# Side-chain replacements in a nanobody against a Hyphomicrobiales response regulator

The site posed a problem of mixed chemistry: a binder had to cover nonpolar side chains from a helix and neighboring strands while accommodating the charges and exposed backbone around them. The target was a response regulator from Hyphomicrobiales, possibly a single domain of it, and the binder was a nanobody (VHH). All structures and outcomes here were computed rather than measured, and real binding may differ.

Target sequence: MSADPSGSSTNVLVVEDEMVLRMRAVDIVEDAGFTAVEAVNADEALSILESRSDISLLLSDIQMPGSMDGLKLAHAVHDRWPSIKIILVSGQVKYPIRTSQPIAASSASRLR

Starting nanobody: EVQLVESGGGLVQAGGSLRLSCAASGSISSIIISGWYRQAPGKQRVVVASIISEGTALYSNSVKGRFTISRDNAKNTVYLQMNSLKPEDTAVYYCWLVDSNLNEYWGQGTQVTVSS

In silico complex, binder last:
């Protein structure tokens, strides 16, 4: 693209352990015009935040395996980087193709 | 079931103003990201403005300084204030909402026509 439609660089740290959900979160962040930086767990997220000063937003799944869940991560980030804004997502997402356009009755789990 | 109801479009002379509204009806989880897209005739749908739940907003270069996105969380409503309108702003404007479960919702579109 010759011009950034957002007109500014805002870096969002996306923290999600499930690859499909992480790709969806990244796509959504990028569709909104932000720049996504990925982490697969809280430890990677903290390592990224310790190595960079240009992260403005944390978008984290609440339920994550490992040493720290999303709530504990949010508290740690709030304490150490109080200027970073924090958004928590459930990670219990249905994957509709467009919920206002029902597809023929089927239980097939397919992303569009 | 969630429906987005867009309003506020119409015909306006160049230099005029319009305020678009997009209200979510039905049972919707907290909105974390909202935006407005537009599609001019023969063109692809492109983002115009977006806003994250903490109030950080981004704008395309073509609308910076003229358009303002805002939201009212109590009403699950997002707005686009469009000032100093130009004929090149003529398009169908679509509301886009993302909830805390990462479900995406799109409005059906509202026409904005700016005459010279």
């Amino acid at each position: 693209m010759s011009a950034d439609p957002s007109g500014s660089s805002t870096n969002v740290l996306v923290v999600e352990d499930e690859m499909v959900l992480r790709m969806r979160a990244v796509d959504i962040v990028e569709d909104a015009g932000f720049t996504a930086v990925e982490a697969v767990n809280a430890d990677e997220a903290l390592s990224i935040l310790e190595s960079r000063s240009d992260i403005s937003l944390l978008l984290s799944d609440i339920q994550m395996p490992g040493s720290m869940d999303g709530l504990k991560l949010a508290h740690a980030v709030h304490d150490r980087w109080p200027s970073i804004k924090i958004i928590l997502v459930s990670g219990q997402v249905k994957y509709p193709i467009r919920t206002s356009q029902p597809i023929a009755a089927s239980s097939a789990s397919r992303l569009r | 079931e969630v429906q987005l109801v867009e309003s506020g479009g119409g015909l306006v002379q160049a230099g005029g103003s319009l305020r678009l509204s997009c209200a979510a009806s039905g049972s919707i989880s907290s909105i974390i990201i909202s935006g407005w897209y537009r599609q001019a005739p023969g063109k692809q749908r492109v983002v115009v403005a977006s806003i994250i739940s903490e109030g950080t907003a981004l704008y395309s270069n073509s609308v910076k300084g003229r358009f303002t996105i805002s939201r009212d969380n109590a009403k699950n409503t997002v707005y686009l204030q469009m000032n100093s309108l130009k004929p090149e702003d003529t398009a169908v404007y679509y509301c886009w909402l993302v909830d805390s479960n990462l479900n995406e919702y799109w409005g059906q579109g509202t026409q904005v026509t700016v005459s010279s």

In the starting model, CDR2 lay against target F34, L57 and I87, while CDR3 covered target I28 and reached the loop at S90. Binder Y37 and S50 hydrogen-bonded to the backbone of target D31 and A32, respectively. Each round made replacements in the incumbent, the best nanobody so far, and was judged against it.

## 1. N103→Y

N103→Y in CDR3 left computed binding about level. The asparagine had only grazed target R24, V93 and K94, whereas tyrosine rested against K94 and hydrogen-bonded to its backbone. The added contact brought no evident benefit, and the starting design was retained.

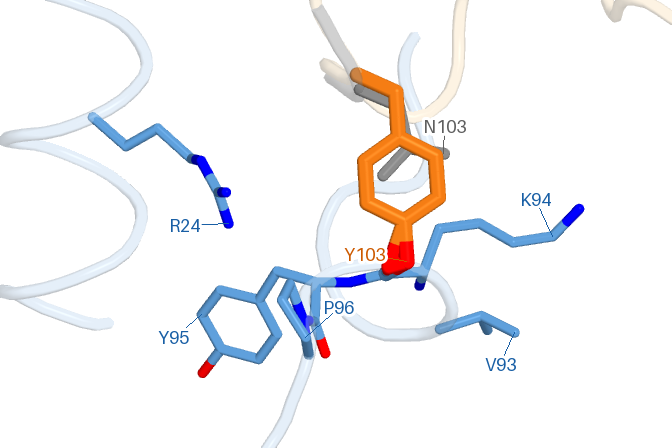
N103→Y, with the old side chain gray, the new one orange, and target R24, V93, K94, Y95 and P96 blue. Each close-up shows one of several predicted models, with close polar atoms joined by dashes; the text follows the consensus of the predictions, so the two can differ.

## 2. S50→F/I52→L

With S50→F/I52→L in CDR2, computed binding went down sharply. S50 had sat against target A32 and bonded to its backbone, and I52 had touched target F34, L57 and I87. The variant could not be placed reliably. A bulky ring lacking the serine hydroxyl may have been responsible, but the replacements were not separated.

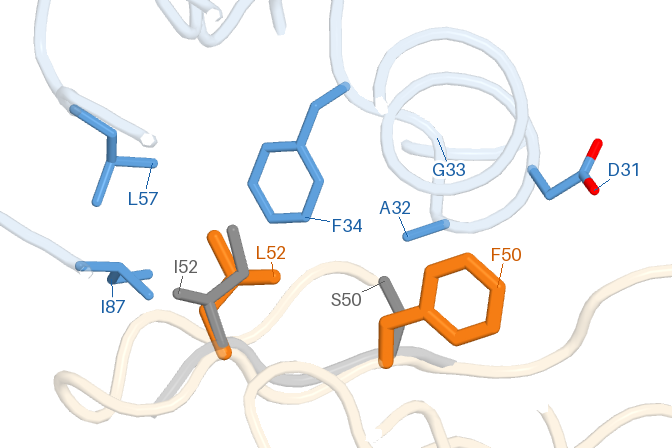
S50→F/I52→L laid onto the incumbent's pose, near target A32, F34, L57 and I87.

## 3. S50→Q/Y59→N

S50→Q/Y59→N was predicted to be severely damaging. No dependable pose emerged. Because binder Y59 had made no steady target contact, suspicion fell again on position 50, where even a polar side chain may be too long to fit against target A32. An indirect role for Y59 remained possible.

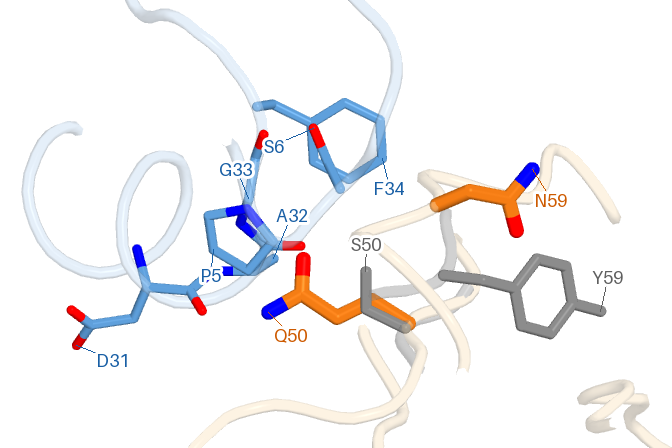
S50→Q/Y59→N overlaid on the incumbent's pose, beside target D31, A32, G33 and F34.

## 4. L102→E

L102→E in CDR3 sent computed binding far down. Leucine had nestled against target A25, I28 and V93, with its backbone bonded to R24, while the glutamate variant had no convincing placement. The likely cause was the cost of stripping water from a carboxylate on this nonpolar patch.

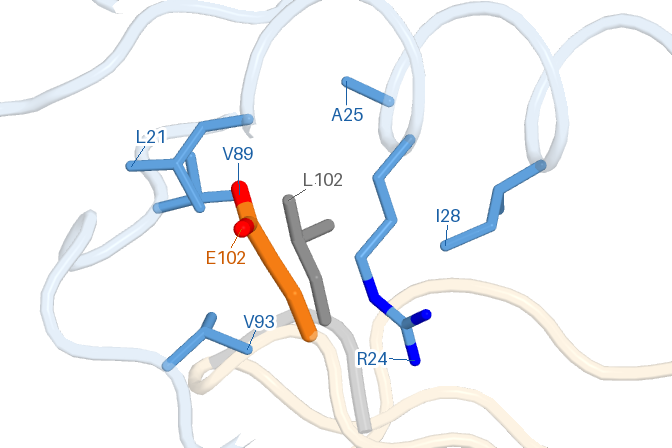
L102→E laid onto the incumbent's pose, among target R24, A25, I28, V89 and V93.

## 5. S100→T

S100→T was predicted to be tolerated, without gain, so the starting design remained the incumbent. Both residues formed a backbone-to-backbone hydrogen bond with target S90. Such a bond does not use the side chain, which probably explains why an extra methyl group mattered little.

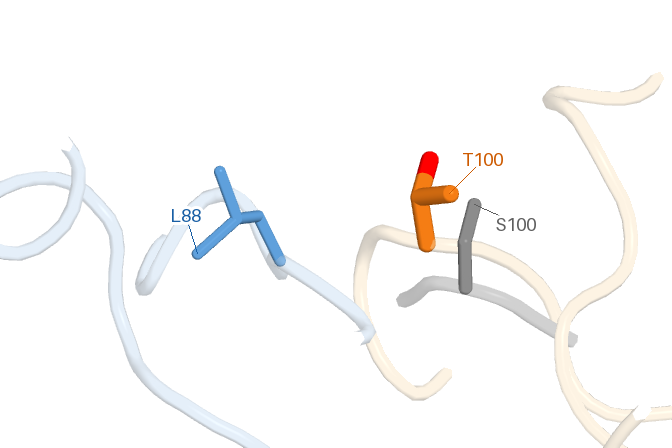
S100→T, shown with target L88.

## 6. N101→H

With N101→H, computed binding went up, and the variant became the incumbent. Asparagine had hydrogen-bonded to target S90; histidine instead leaned against that residue, and the binder shifted on the target. The local exchange did not clearly explain the gain, which may have come from the altered pose.

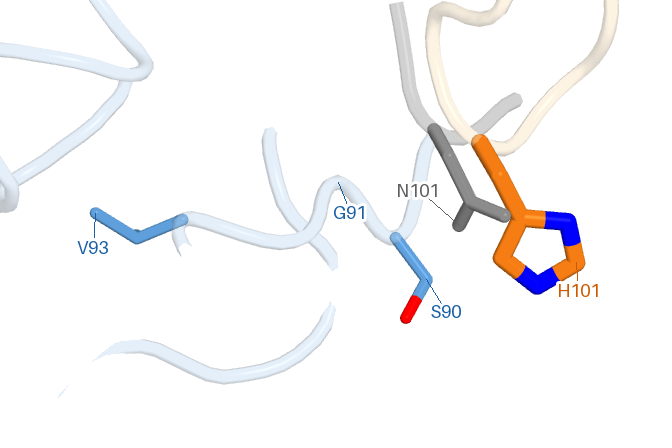
N101→H beside target S90, G91 and V93.

## 7. E104→M

E104→M was predicted to be damaging and was not kept. Glutamate had lain against target I28, close to the like charge of D31. Methionine removed that repulsion but merely brushed target R24. The pose also moved, costing binder Y37 its bond to target D31 and binder W96 its contacts with target I28 and D31. These losses along the helix plausibly outweighed any electrostatic relief.

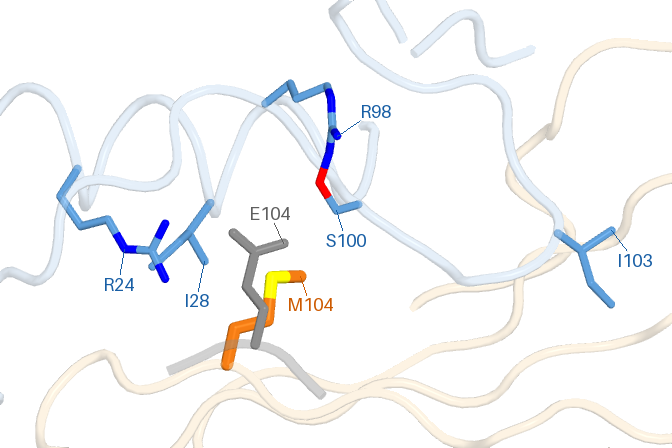
E104→M with target R24, I28, R98, S100 and I103.

## 8. I52→F/L58→Y

I52→F/L58→Y was predicted to be advantageous, and both replacements joined H101 in the incumbent. Phenylalanine kept the isoleucine's contacts with target F34, L57 and I87 and also reached V12. Tyrosine stayed on target G33 and F34 but lost the leucine's contact with T10. As the pose shifted, binder E54 met target I87. Fuller coverage of the nonpolar strands by an aromatic ring was a reasonable explanation, although neither replacement was tested alone.

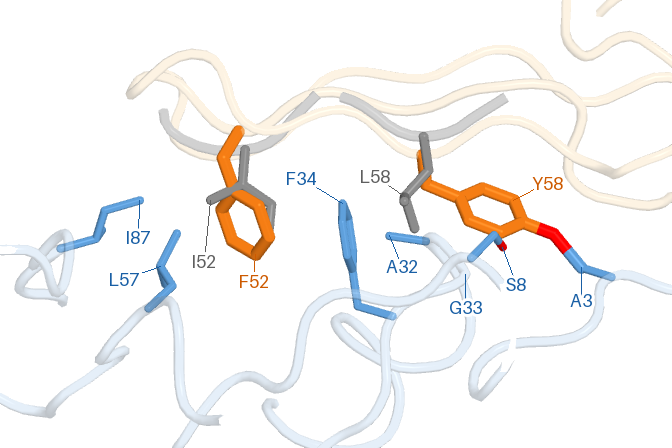
I52→F/L58→Y near target A32, G33, F34, L57 and I87.

## 9. I33→L/L102→F

Computed binding barely changed with I33→L/L102→F, and the incumbent stood. In CDR1, leucine settled against target A32, which isoleucine had only skimmed. F102 kept target A25, I28 and V89, exchanged G91 for L59, and bonded through its backbone to R24. Binder T56 lost target F34 and binder W96 lost target D31, perhaps offsetting the gains.

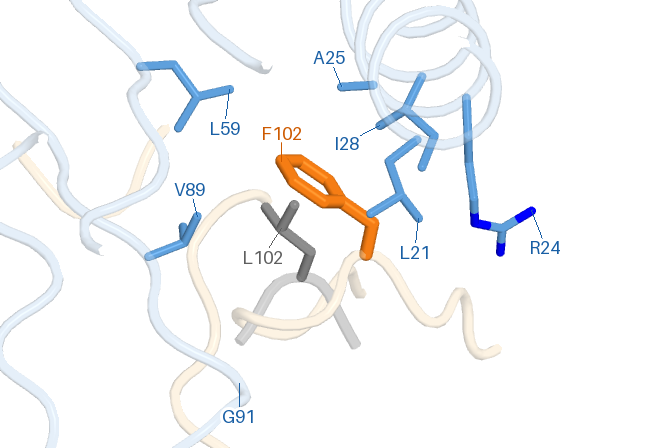
L102→F among target R24, A25, I28, L59, V89 and G91.

## 10. Y58→T

Y58→T was predicted to be neutral and was not adopted. Threonine touched target G33 and F34 as tyrosine had, although binder T56 and W96 again parted from target F34 and D31. The ring at position 58 thus seemed dispensable, pointing to F52 as the likelier source of the gain in round 8.

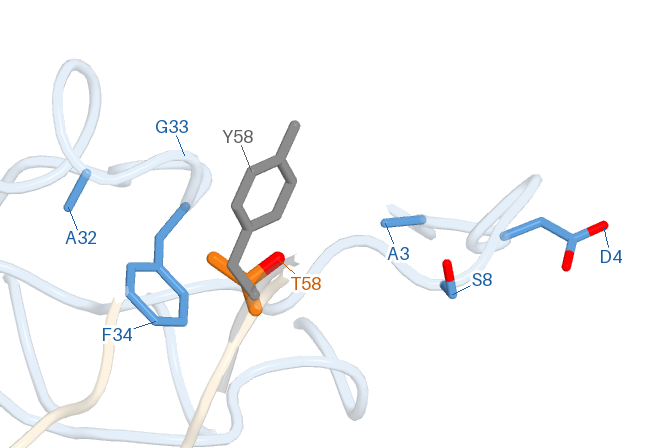
Y58→T beside target A32, G33 and F34.

## 11. S50→R/L102→T

A steep fall in computed binding followed S50→R/L102→T. The variant had no trustworthy pose. Arginine put a long, charged chain where serine had fitted against target A32, and threonine brought a hydroxyl to the leucine's patch of target A25, I28, V89 and G91. Either change could have been enough.

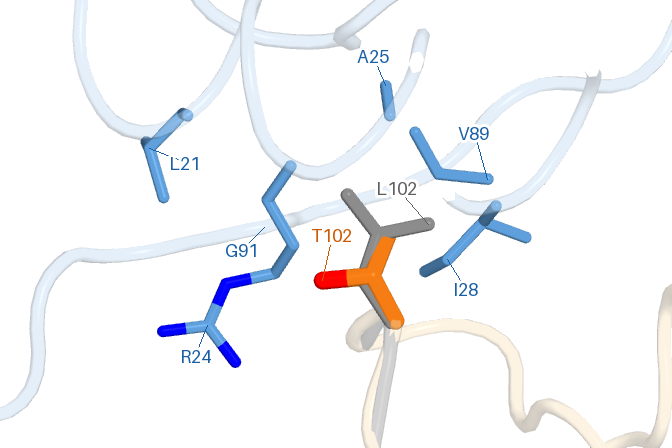
L102→T superimposed on the incumbent's pose, with target A25, I28, V89 and G91.

## 12. I33→V/L102→I

I33→V/L102→I lowered computed binding. Position 33 remained in marginal contact with target I28 and A32. I102 touched target R24 and V89 and made a backbone bond to R24, but gave up A25, I28 and G91, while binder F52 lost target V12. Branching near the backbone may have hindered packing on the helix, though the effect of I33→V was not separated.

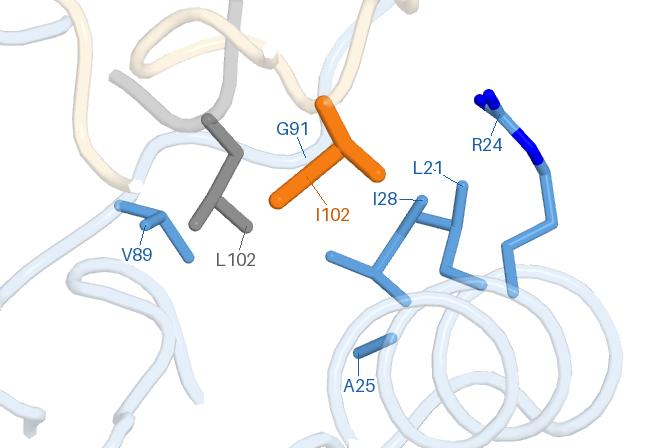
L102→I among target R24, A25, I28, V89 and G91.

## 13. E54→G/L102→V

E54→G/L102→V was predicted to be tolerated, leaving the incumbent in place. Glycine traded the glutamate's packing against target K85 and I87 for a backbone hydrogen bond to K85. Valine kept target V89 and bonded through its backbone to R24, but lost A25, I28 and G91. Since valine branches as isoleucine does, branching alone could not readily explain round 12, unless G54 compensated here.

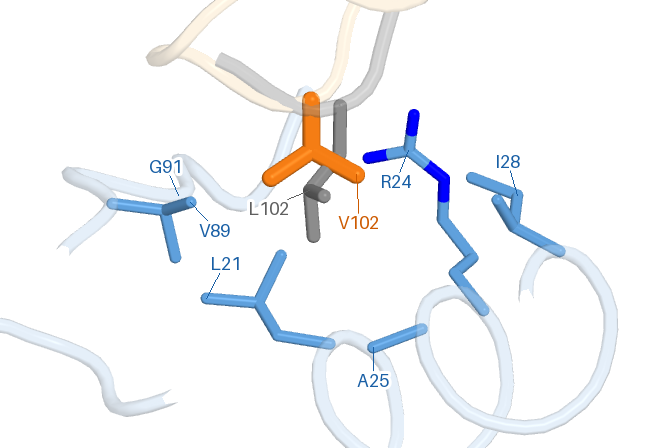
L102→V with target R24, A25, I28, V89 and G91.

## 14. H101→T

Computed binding held steady with H101→T, which was not carried forward. In the incumbent's current pose, histidine hydrogen-bonded to the backbone of target S90, whereas threonine only grazed S90, G91 and Q92. That bond apparently contributed little.

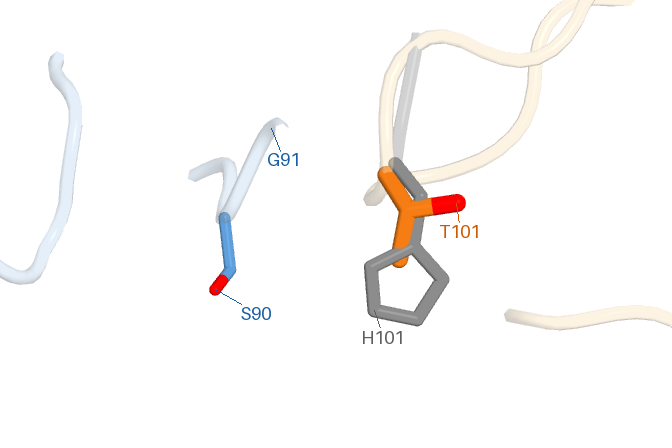
H101→T beside target S90 and G91.

## 15. L102→W/N103→Q

L102→W/N103→Q made no clear difference to computed binding, and the incumbent stayed. Tryptophan kept target A25, I28 and V89, left G91, spread to L21, V29 and L59, and formed a backbone bond to R24. Glutamine brushed target R24, where asparagine had lacked a steady partner. Binder F52 gained target L59, while binder W96 lost target D31. The patch seemed to have room for a large ring without rewarding it.

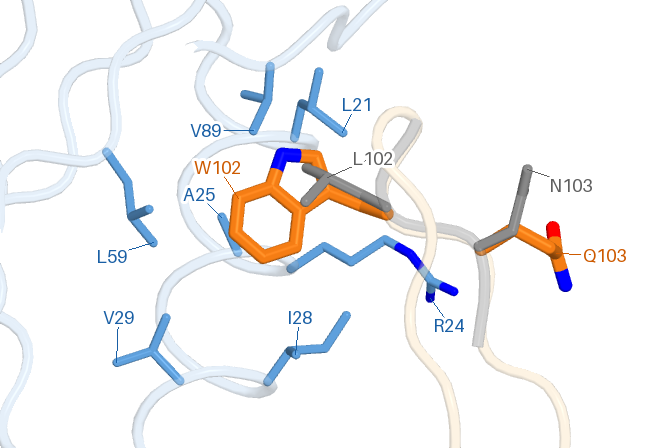
L102→W/N103→Q among target L21, R24, A25, I28, V29, L59 and V89.

## 16. H101→N

H101→N, a return to the starting residue, was predicted to be tolerated, and histidine was retained. Asparagine replaced the histidine's bond to the backbone of target S90 with its own bond to that residue, and also touched Q92. The advantage seen in round 6 therefore may have depended on the earlier sequence and pose.

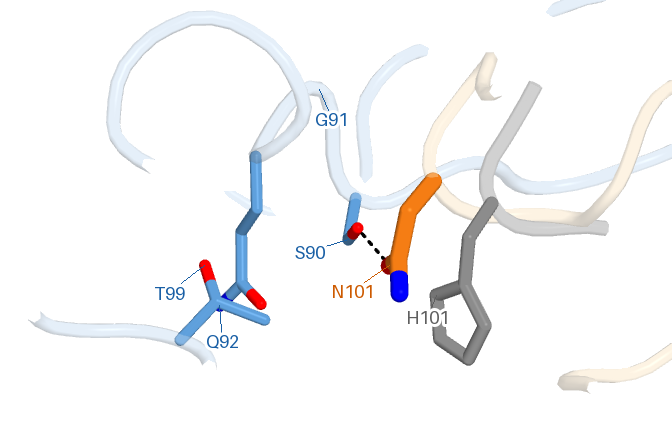
H101→N near target S90, G91, Q92 and T99.

## 17. I32→T/S100→D

After I32→T/S100→D, computed binding was about the same, and neither replacement was kept. Binder I32 had rested on target I87 and V89, whereas threonine made only glancing contact with these and L59. Aspartate preserved the backbone-to-backbone bond with target S90, again suggesting that position 100 acted through its main chain.

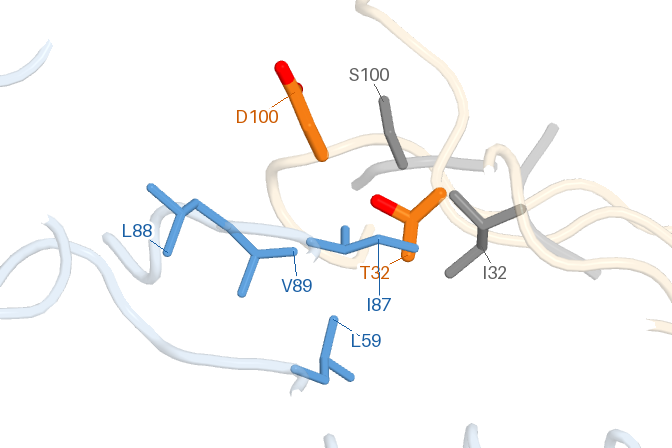
I32→T/S100→D with target L59, I87, L88 and V89.

## The final design and what the target favors

The best design was the incumbent from round 8, which carried I52→F/L58→Y/N101→H. Its computed binding exceeded that of the start, and its interface was predicted with confidence.

Final nanobody: EVQLVESGGGLVQAGGSLRLSCAASGSISSIIISGWYRQAPGKQRVVVASIFSEGTAYYSNSVKGRFTISRDNAKNTVYLQMNSLKPEDTAVYYCWLVDSHLNEYWGQGTQVTVSS

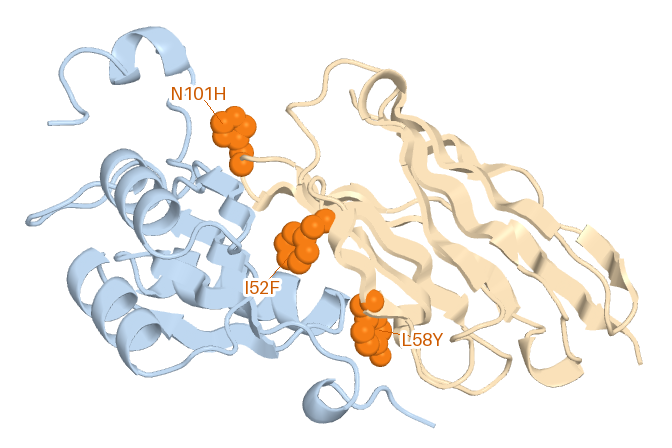
The final complex, with the target pale blue, the binder pale orange, and the side chains of I52→F/L58→Y/N101→H as orange spheres.

The predictions favored nonpolar coverage of both the strands and the helix. On the strand side, this meant phenylalanine at binder position 52, against target V12, F34, L57 and I87. On the helix side, binder W96, V98, L102 and E104 gathered around target I28. Position 102 was best kept hydrophobic: leucine sufficed, and phenylalanine, tryptophan and valine were tolerated in paired replacements, although the pair containing isoleucine was not.

Hydrogen bonds from binder Y37, S50 and the main chain of position 100 tied this packing to the target backbone, though Y37, like W96 and V98, was never varied. Positions 58, 100 and 103 were permissive, as was 101 in the final background, and extra contacts alone did not ensure higher computed binding. The predictions argued against glutamate at 102, against exchanging E104 for methionine, and against enlarging S50, since every pair that did so was severely damaging.